How does a helix grip a patch of protein where greasy side chains sit among positive charges and exposed backbone? That was the problem posed by a site made of strands and loops on a Tse2 ADP-ribosyltransferase toxin domain-containing protein from Burkholderiales.

Target sequence: MRALYDSTVETNREGVVPADEKYLYIEEGDFLRLDLYRFGNSTSSRLDHVRPFKDVMVAMSNGVRIIVANRNGISLTSKYDPKKRGVWRIPRDTRLPAGLLLIKDLRPGHEGHYMLAPSSSMPFAKFIGLLQELAMYCQKVS

Starting minibinder, 86 residues: QSLEEQLDNGLDAIEEALDAMEETDSERILRAIYRFLRQGENEAKKILKRVRNQRVRRRFERRLQRIVRNGLRRLKKWMEEERRRQ

This is the structural model for those sequences.
Amino acid sequence: MRALYDSTVETNREGVVPADEKYLYIEEGDFLRLDLYRFGNSTSSRLDHVRPFKDVMVAMSNGVRIIVANRNGISLTSKYDPKKRGVWRIPRDTRLPAGLLLIKDLRPGHEGHYMLAPSSSMPFAKFIGLLQELAMYCQKVS
Amino acid sequence: QSLEEQLDNGLDAIEEALDAMEETDSERILRAIYRFLRQGENEAKKILKRVRNQRVRRRFERRLQRIVRNGLRRLKKWMEEERRRQ
């Protein structure tokens, strides 16, 4: 069991974004060129609610989770739906904390999808802290 | 202590990864999770060798053993389901 899985795992080092699809995820830099929206709840934007192996890939080093910088990140949308509740806006021209990177998703069917990603591999807790810093600029809009 | 806190945090992260294993049908994601579990197991074993308190070491060793057993069981279940789809 372990030996079989070892041979397949070691040949595949892709994160959530497959290596052959990386060209579909464009680095947009460290500030917002448009309003972007996050679905949270009535009291929080939930920018810091990051799901390992769903939003980002992680590795383990000395008991510390390391988030892997491979263009994965927490989802944002440029599409605002006024019927939805718990929507939070990150205003146009907001500068991202150092260590965060904006990614634009060009995959067909993902129009308006963006992600906040780590600009380099870092401790998972540090990434969460950067998102919490950015969350201070979020404005509840619905 | 610091070692116990490292073990608690590391094993919590491993258990979270185990839960993610049941929520995906993607072989690529399962492979990444399995790699993370192996890394976590190896790291935990290194830390455990440094724990001097025998009761604490045994507690974490039992927890790690349960995590490994559960991970193998879930992987076996996935392989059986994959075989049925063929």

All structures and outcomes here were computed, and none was tested experimentally. Each mutant was built on the best design so far, and only improvements were carried forward.

## Mutant 1: G10I

Gly10, in the binder's first helix, only grazed the target's Met60 and Gly63. My reading of the prediction was that G10I greatly strengthened binding, and it was kept. The binder shifted, and isoleucine settled against both residues, probably filling space that glycine had left empty.

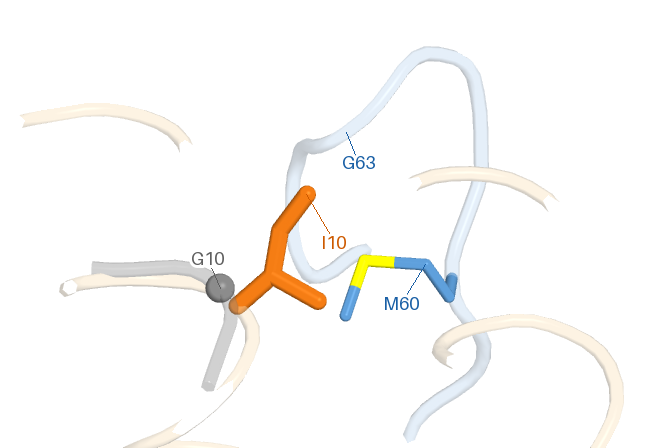
G10I beside target Met60 and Gly63, with the old residue gray, the new one orange and target residues blue. The close-ups each come from a single predicted structure, whose polar contacts are dashed; some don't hold up in repeat predictions, and the text doesn't count them.

## Mutant 2: F36Y

Phe36, in the binder's second helix, nestled among the target's Phe53, Val58, Ala59, Met60 and Arg65. Given F36Y, the mutant was expected to fall short of the best design so far. Tyrosine kept the same neighbours, so the cost may have come from burying its hydroxyl in largely nonpolar surroundings.

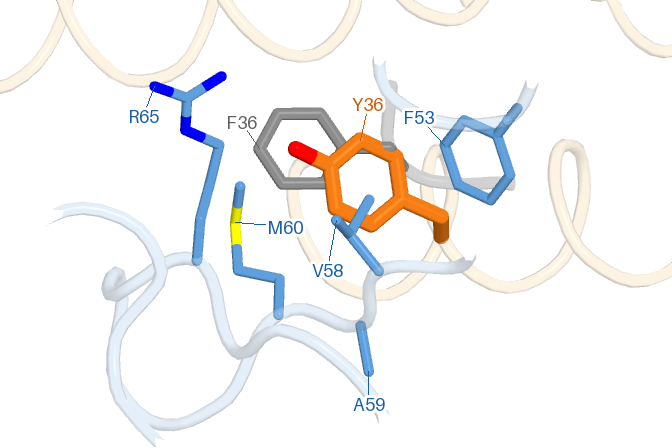
F36Y among target Phe53, Val58, Ala59, Met60 and Arg65.

## Mutant 3: I10K

The binder's Ile10 rested against target Met60 and Gly63. With I10K adopted, the target was predicted to be held more weakly. Lysine reached both residues and hydrogen-bonded to the Gly63 backbone, but that probably did not repay the cost of partly burying a charge.

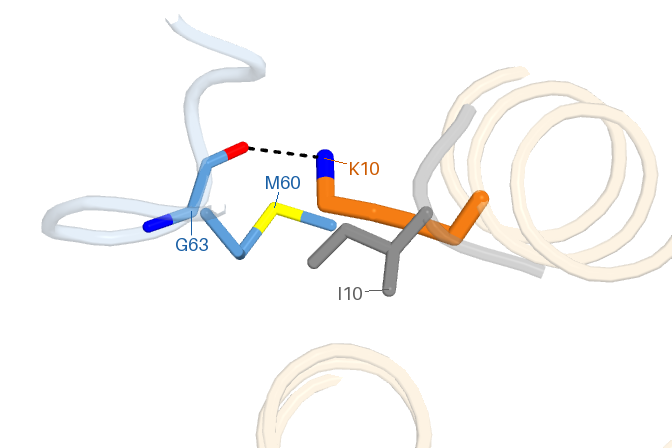
I10K beside target Met60 and Gly63.

## Mutant 4: F36Q

F36Q removed the binder's ring from its place between target Phe53, Met60 and their neighbours. Computed affinity fell sharply. No reliable binding arrangement emerged, suggesting that a flexible, polar side chain could not replace the aromatic anchor.

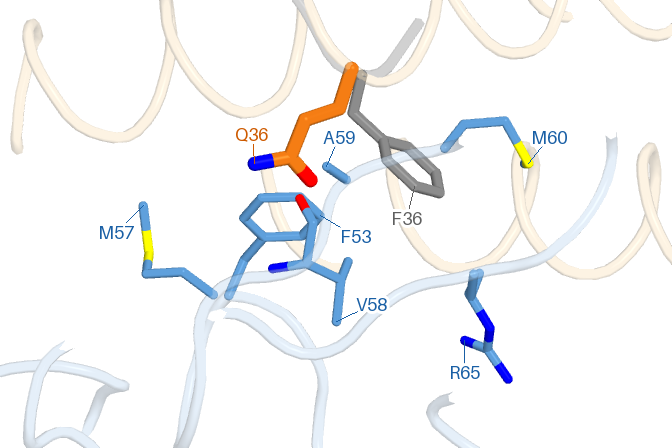
F36Q laid onto the earlier pose, near target Phe53, Val58, Met60 and Arg65.

## Mutant 5: M21I

Met21, in the binder's first helix, had no lasting contact with the target. In the modelling, M21I far outperformed the best design so far and was kept. Isoleucine made no steady contact either, but binder Ala20 now met target Phe53, and binder Tyr34 reached target Leu4 and Tyr5. The benefit was presumably indirect, perhaps through how the helices fitted together.

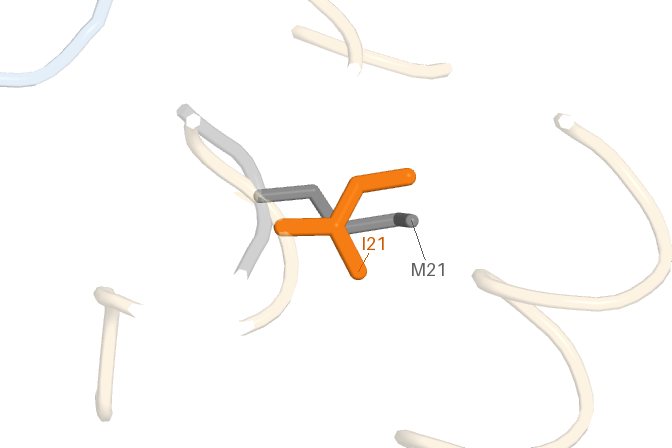
M21I, with no target residue close enough to draw.

## Mutant 6: R31Q+G40I

In the binder's second helix, Arg31 brushed target Asp6 and Gly40 brushed target Met60. With R31Q+G40I in place, predicted binding was far weaker. Gln31 had no steady partner, while Ile40 pressed on Met60 and the binder's Ile10, Ala17 and Ala20 lost contacts. Added bulk may have displaced the first helix, though this pair alone could not assign blame.

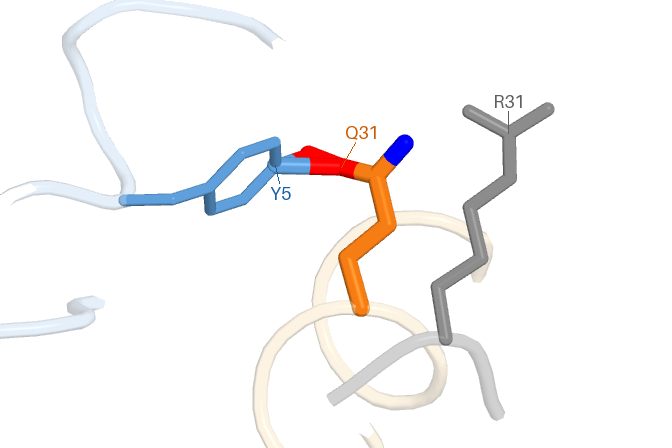
R31Q near target Tyr5.

## Mutant 7: A13Y+G40F

Binder Ala13, in the first helix, touched target Arg65, and Gly40 lay near target Met60. I took the prediction to mean that A13Y+G40F greatly weakened binding. Both rings met Arg65 and Phe40 also met Met60, but binder Ile10 lost its partners. Either ring, or both, may have crowded the interface.

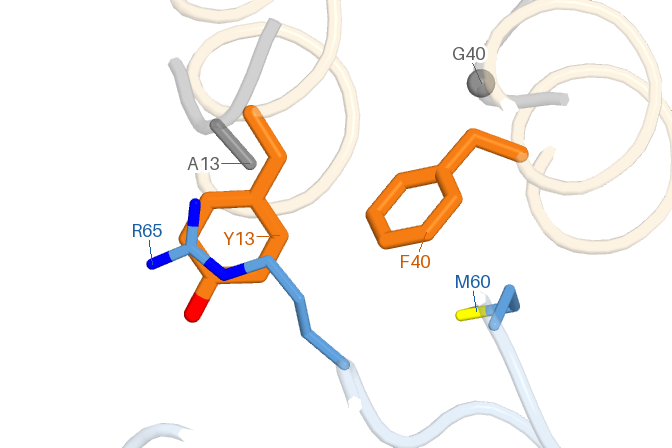
A13Y+G40F beside target Met60 and Arg65.

## Mutant 8: I10N

I10N put a polar amide where the binder's isoleucine met target Met60 and Gly63. This mutant was expected to fall far short of the best design so far. Asparagine hardly reached either residue. Together with glycine and lysine, it pointed to a need for nonpolar bulk here.

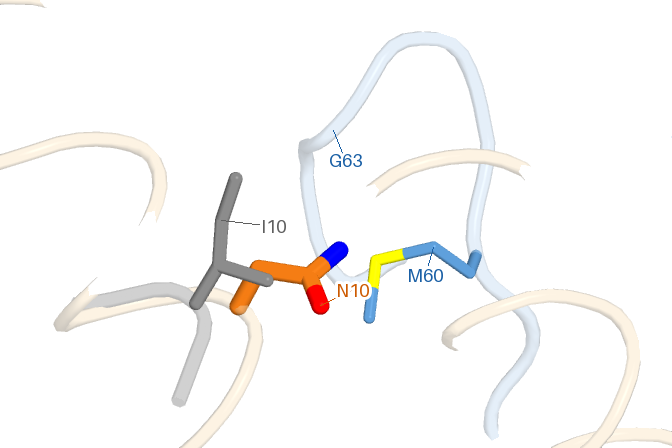
I10N beside target Met60 and Gly63.

## Mutant 9: R31A

Binder Arg31 made only glancing contact with target Asp6. After R31A, the target was predicted to be held about as tightly, and arginine stayed. Alanine found no steady partner, and binder Tyr34 left target Leu4 and Tyr5, suggesting that these contacts were dispensable.

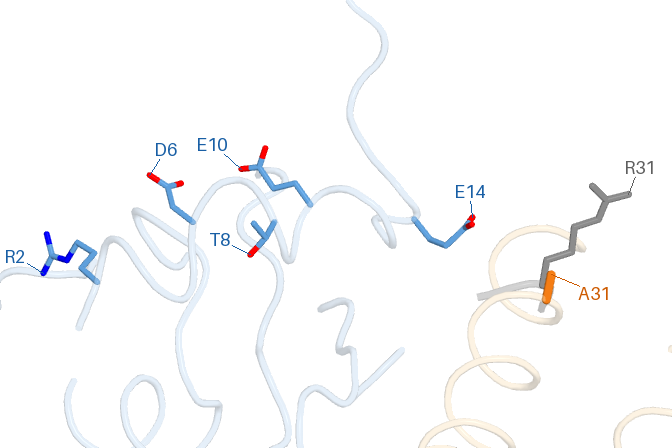
R31A near target Arg2, Asp6, Thr8, Glu10 and Glu14.

## Mutant 10: A17L

Ala17, in the binder's first helix, sat against target Phe53. A17L brought a large drop in computed affinity. The binder could no longer be placed with confidence, plausibly because a space suited to a methyl group could not take leucine.

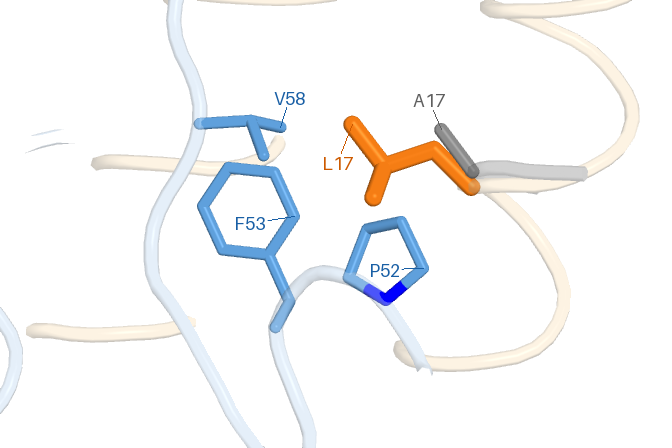
A17L near target Pro52, Phe53 and Val58.

## Mutant 11: A20I+R28Y

The binder's first-helix Ala20 touched target Phe53 and Lys54, while its second-helix Arg28 touched target Glu10 and Glu14. As modelled, A20I+R28Y underperformed the best design so far. Ile20 kept alanine's partners, and Tyr28 moved to target Met57, which binder Ile29 lost. Either substitution could have disturbed the fit.

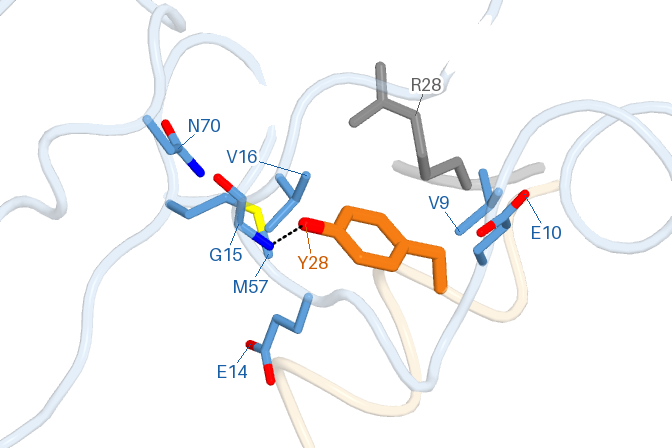
R28Y near target Glu10, Glu14 and Met57.

## Mutant 12: R28E

R28E reversed the binder's charge beside target Glu10 and Glu14. With it in place, predicted binding roughly matched the best design so far, which stood. Glutamate instead touched target Pro18 and hydrogen-bonded to the backbone of target Ala19, so this position seemed able to trade partners.

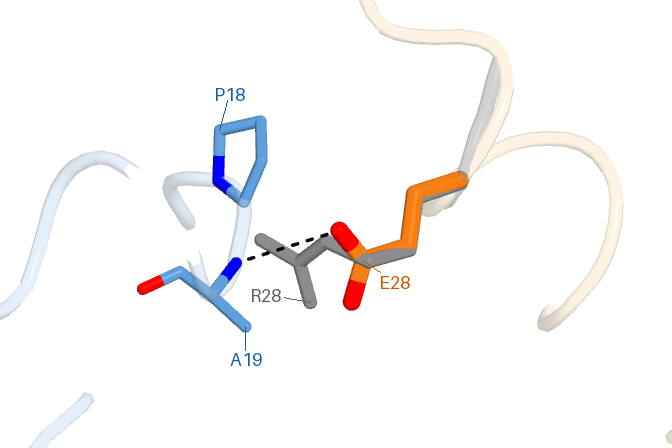
R28E beside target Pro18 and Ala19.

## Mutant 13: N42K+E43D

In the binder's second helix, Asn42 had no steady target partner, while Glu43 lay against target Met60, Asn62 and Gly63, hydrogen-bonding to the Gly63 backbone. My reading was that N42K+E43D strengthened predicted binding, and both were kept. Lys42 made no lasting contact, but Asp43 bonded to the backbones of both Asn62 and Gly63, although binder Ile10 left Met60. The shorter acid may have fitted this loop better, but neither substitution was tested alone.

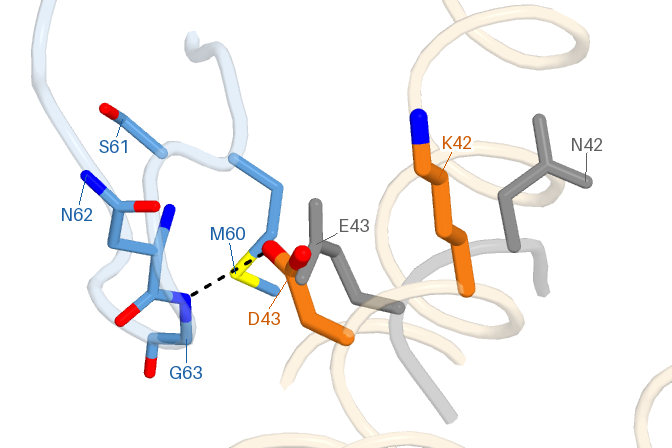
N42K+E43D near target Met60, Ser61, Asn62 and Gly63.

## Mutant 14: Q39W

Gln39, in the binder's second helix, leaned on target Met60. Given Q39W, binding was expected to be weaker. Tryptophan touched the same methionine and found no additional partner, so its bulk may have shifted the binder without offering anything in return.

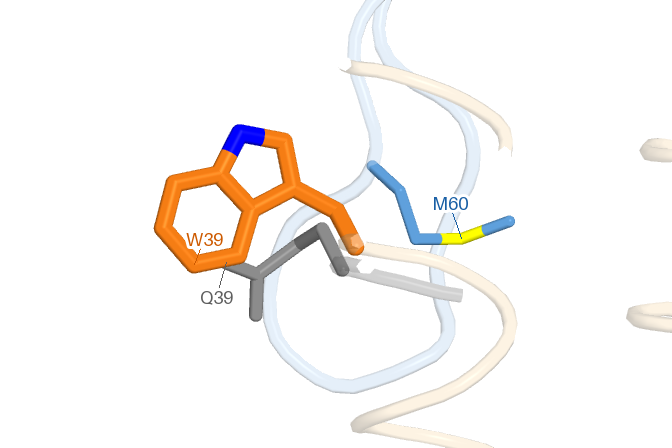
Q39W beside target Met60.

## Mutant 15: D19L

Asp19, in the binder's first helix, skimmed target Lys54. With D19L, the modelled grip was about equally tight, and aspartate stayed. Leucine also scarcely reached the lysine, as might be expected at the edge of an interface.

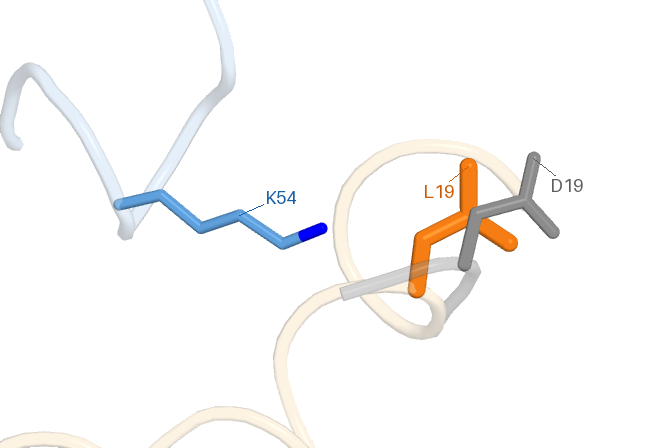
D19L near target Lys54.

## Mutant 16: G40I

G40I, this time alone, replaced the binder glycine that brushed target Met60. Computed affinity dropped steeply. Isoleucine contacted Met60, but binder Ile10, Ala17 and Ala20 lost target Gly63, Phe53 and Lys54, respectively. These losses echoed R31Q+G40I, suggesting that bulk at position 40 was enough to wedge the first helix away.

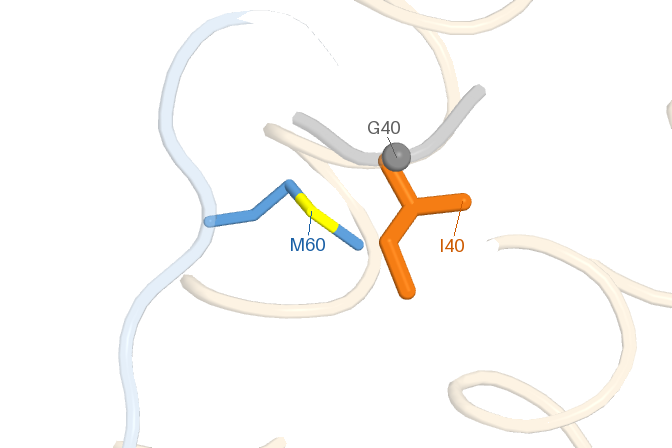
G40I beside target Met60.

## Mutant 17: E23S

Glu23, in the binder's first helix, formed a salt bridge with target Lys54. In the modelling, E23S performed like the best design so far and was not kept. Serine still touched the lysine without the charge pairing, which may have been too exposed to water to contribute much.

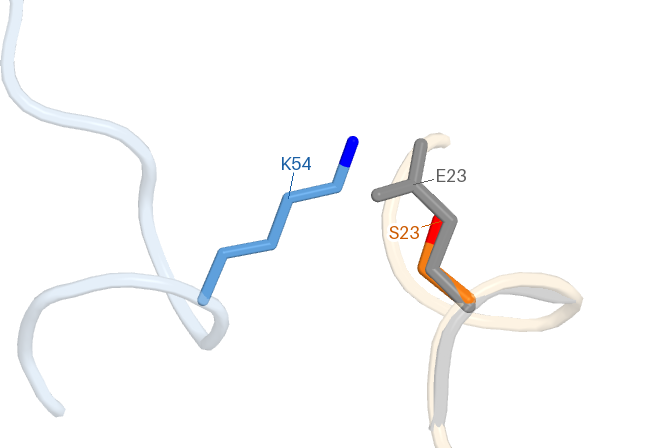
E23S beside target Lys54.

## Mutant 18: D43N

Binder Asp43 hydrogen-bonded to the target backbone at Asn62 and Gly63. With D43N in place, predicted binding weakened. Asparagine bonded to the same residues and also touched target Met60. Because the two side chains have similar shapes, the charged one may simply have made stronger hydrogen bonds.

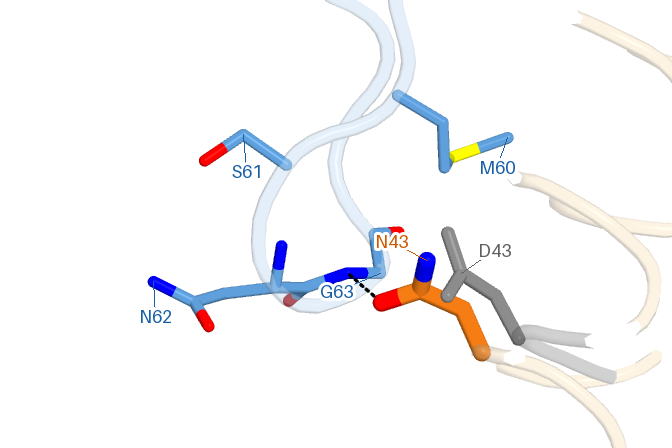
D43N near target Met60, Ser61, Asn62 and Gly63.

## Mutant 19: E16Y

Glu16, in the binder's first helix, lay against target Pro52 and formed a salt bridge with target Arg65. Judging by the prediction, E16Y greatly weakened binding. Tyrosine touched the target's Arg51 and Pro52 and hydrogen-bonded to its His49, but the salt bridge was gone. That pairing probably mattered because Arg65 also bordered the binder's Phe36 anchor.

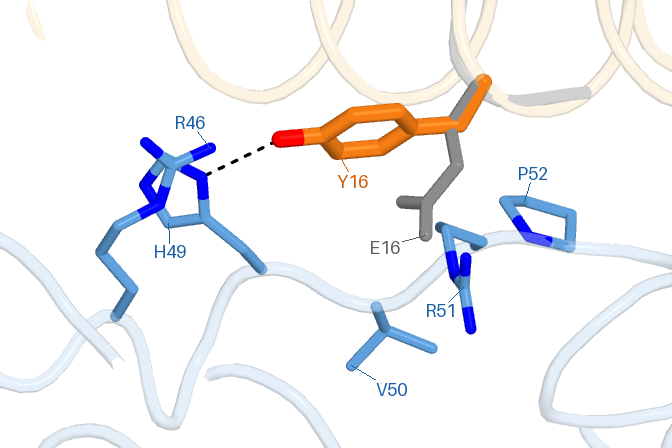
E16Y near target His49, Arg51 and Pro52.

## What the predictions favored

The best design overall carried G10I+M21I+N42K+E43D. It had a confidently modelled interface and was predicted to bind far better than the start.

Final sequence: QSLEEQLDNILDAIEEALDAIEETDSERILRAIYRFLRQGEKDAKKILKRVRNQRVRRRFERRLQRIVRNGLRRLKKWMEEERRRQ

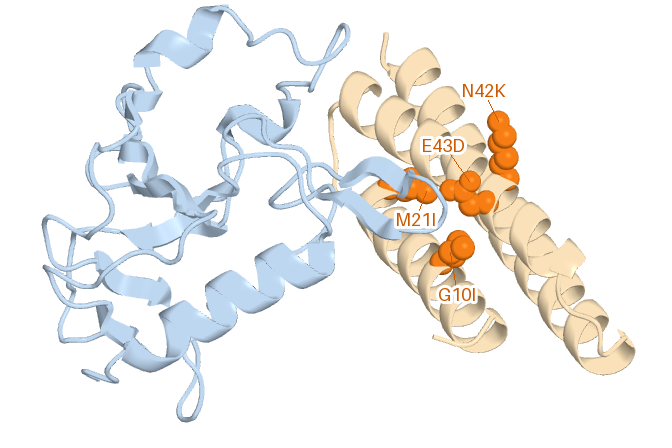
The final complex, with the target pale blue, the binder pale orange and side chains that differ from the start as orange spheres.

The predictions favored a snug, nonpolar centre: binder Phe36 between the target's Phe53 and Met60, and isoleucine at binder position 10 beside target Gly63. Isoleucine at binder position 21 helped without steady target contact. Two binder acids were preferred to their replacements, Glu16 pairing with target Arg65 and Asp43 holding the target backbone at Asn62 and Gly63. Binder positions 19, 23, 28 and 31 tolerated the single substitutions tried.

The changes to avoid were polar groups at binder positions 10 and 36, loss of either preferred acid, and tryptophan at 39. Small residues mattered too: the predictions strongly favored keeping the binder's Ala17 and Gly40, where extra bulk seemed to stop the helices from lying close against the target.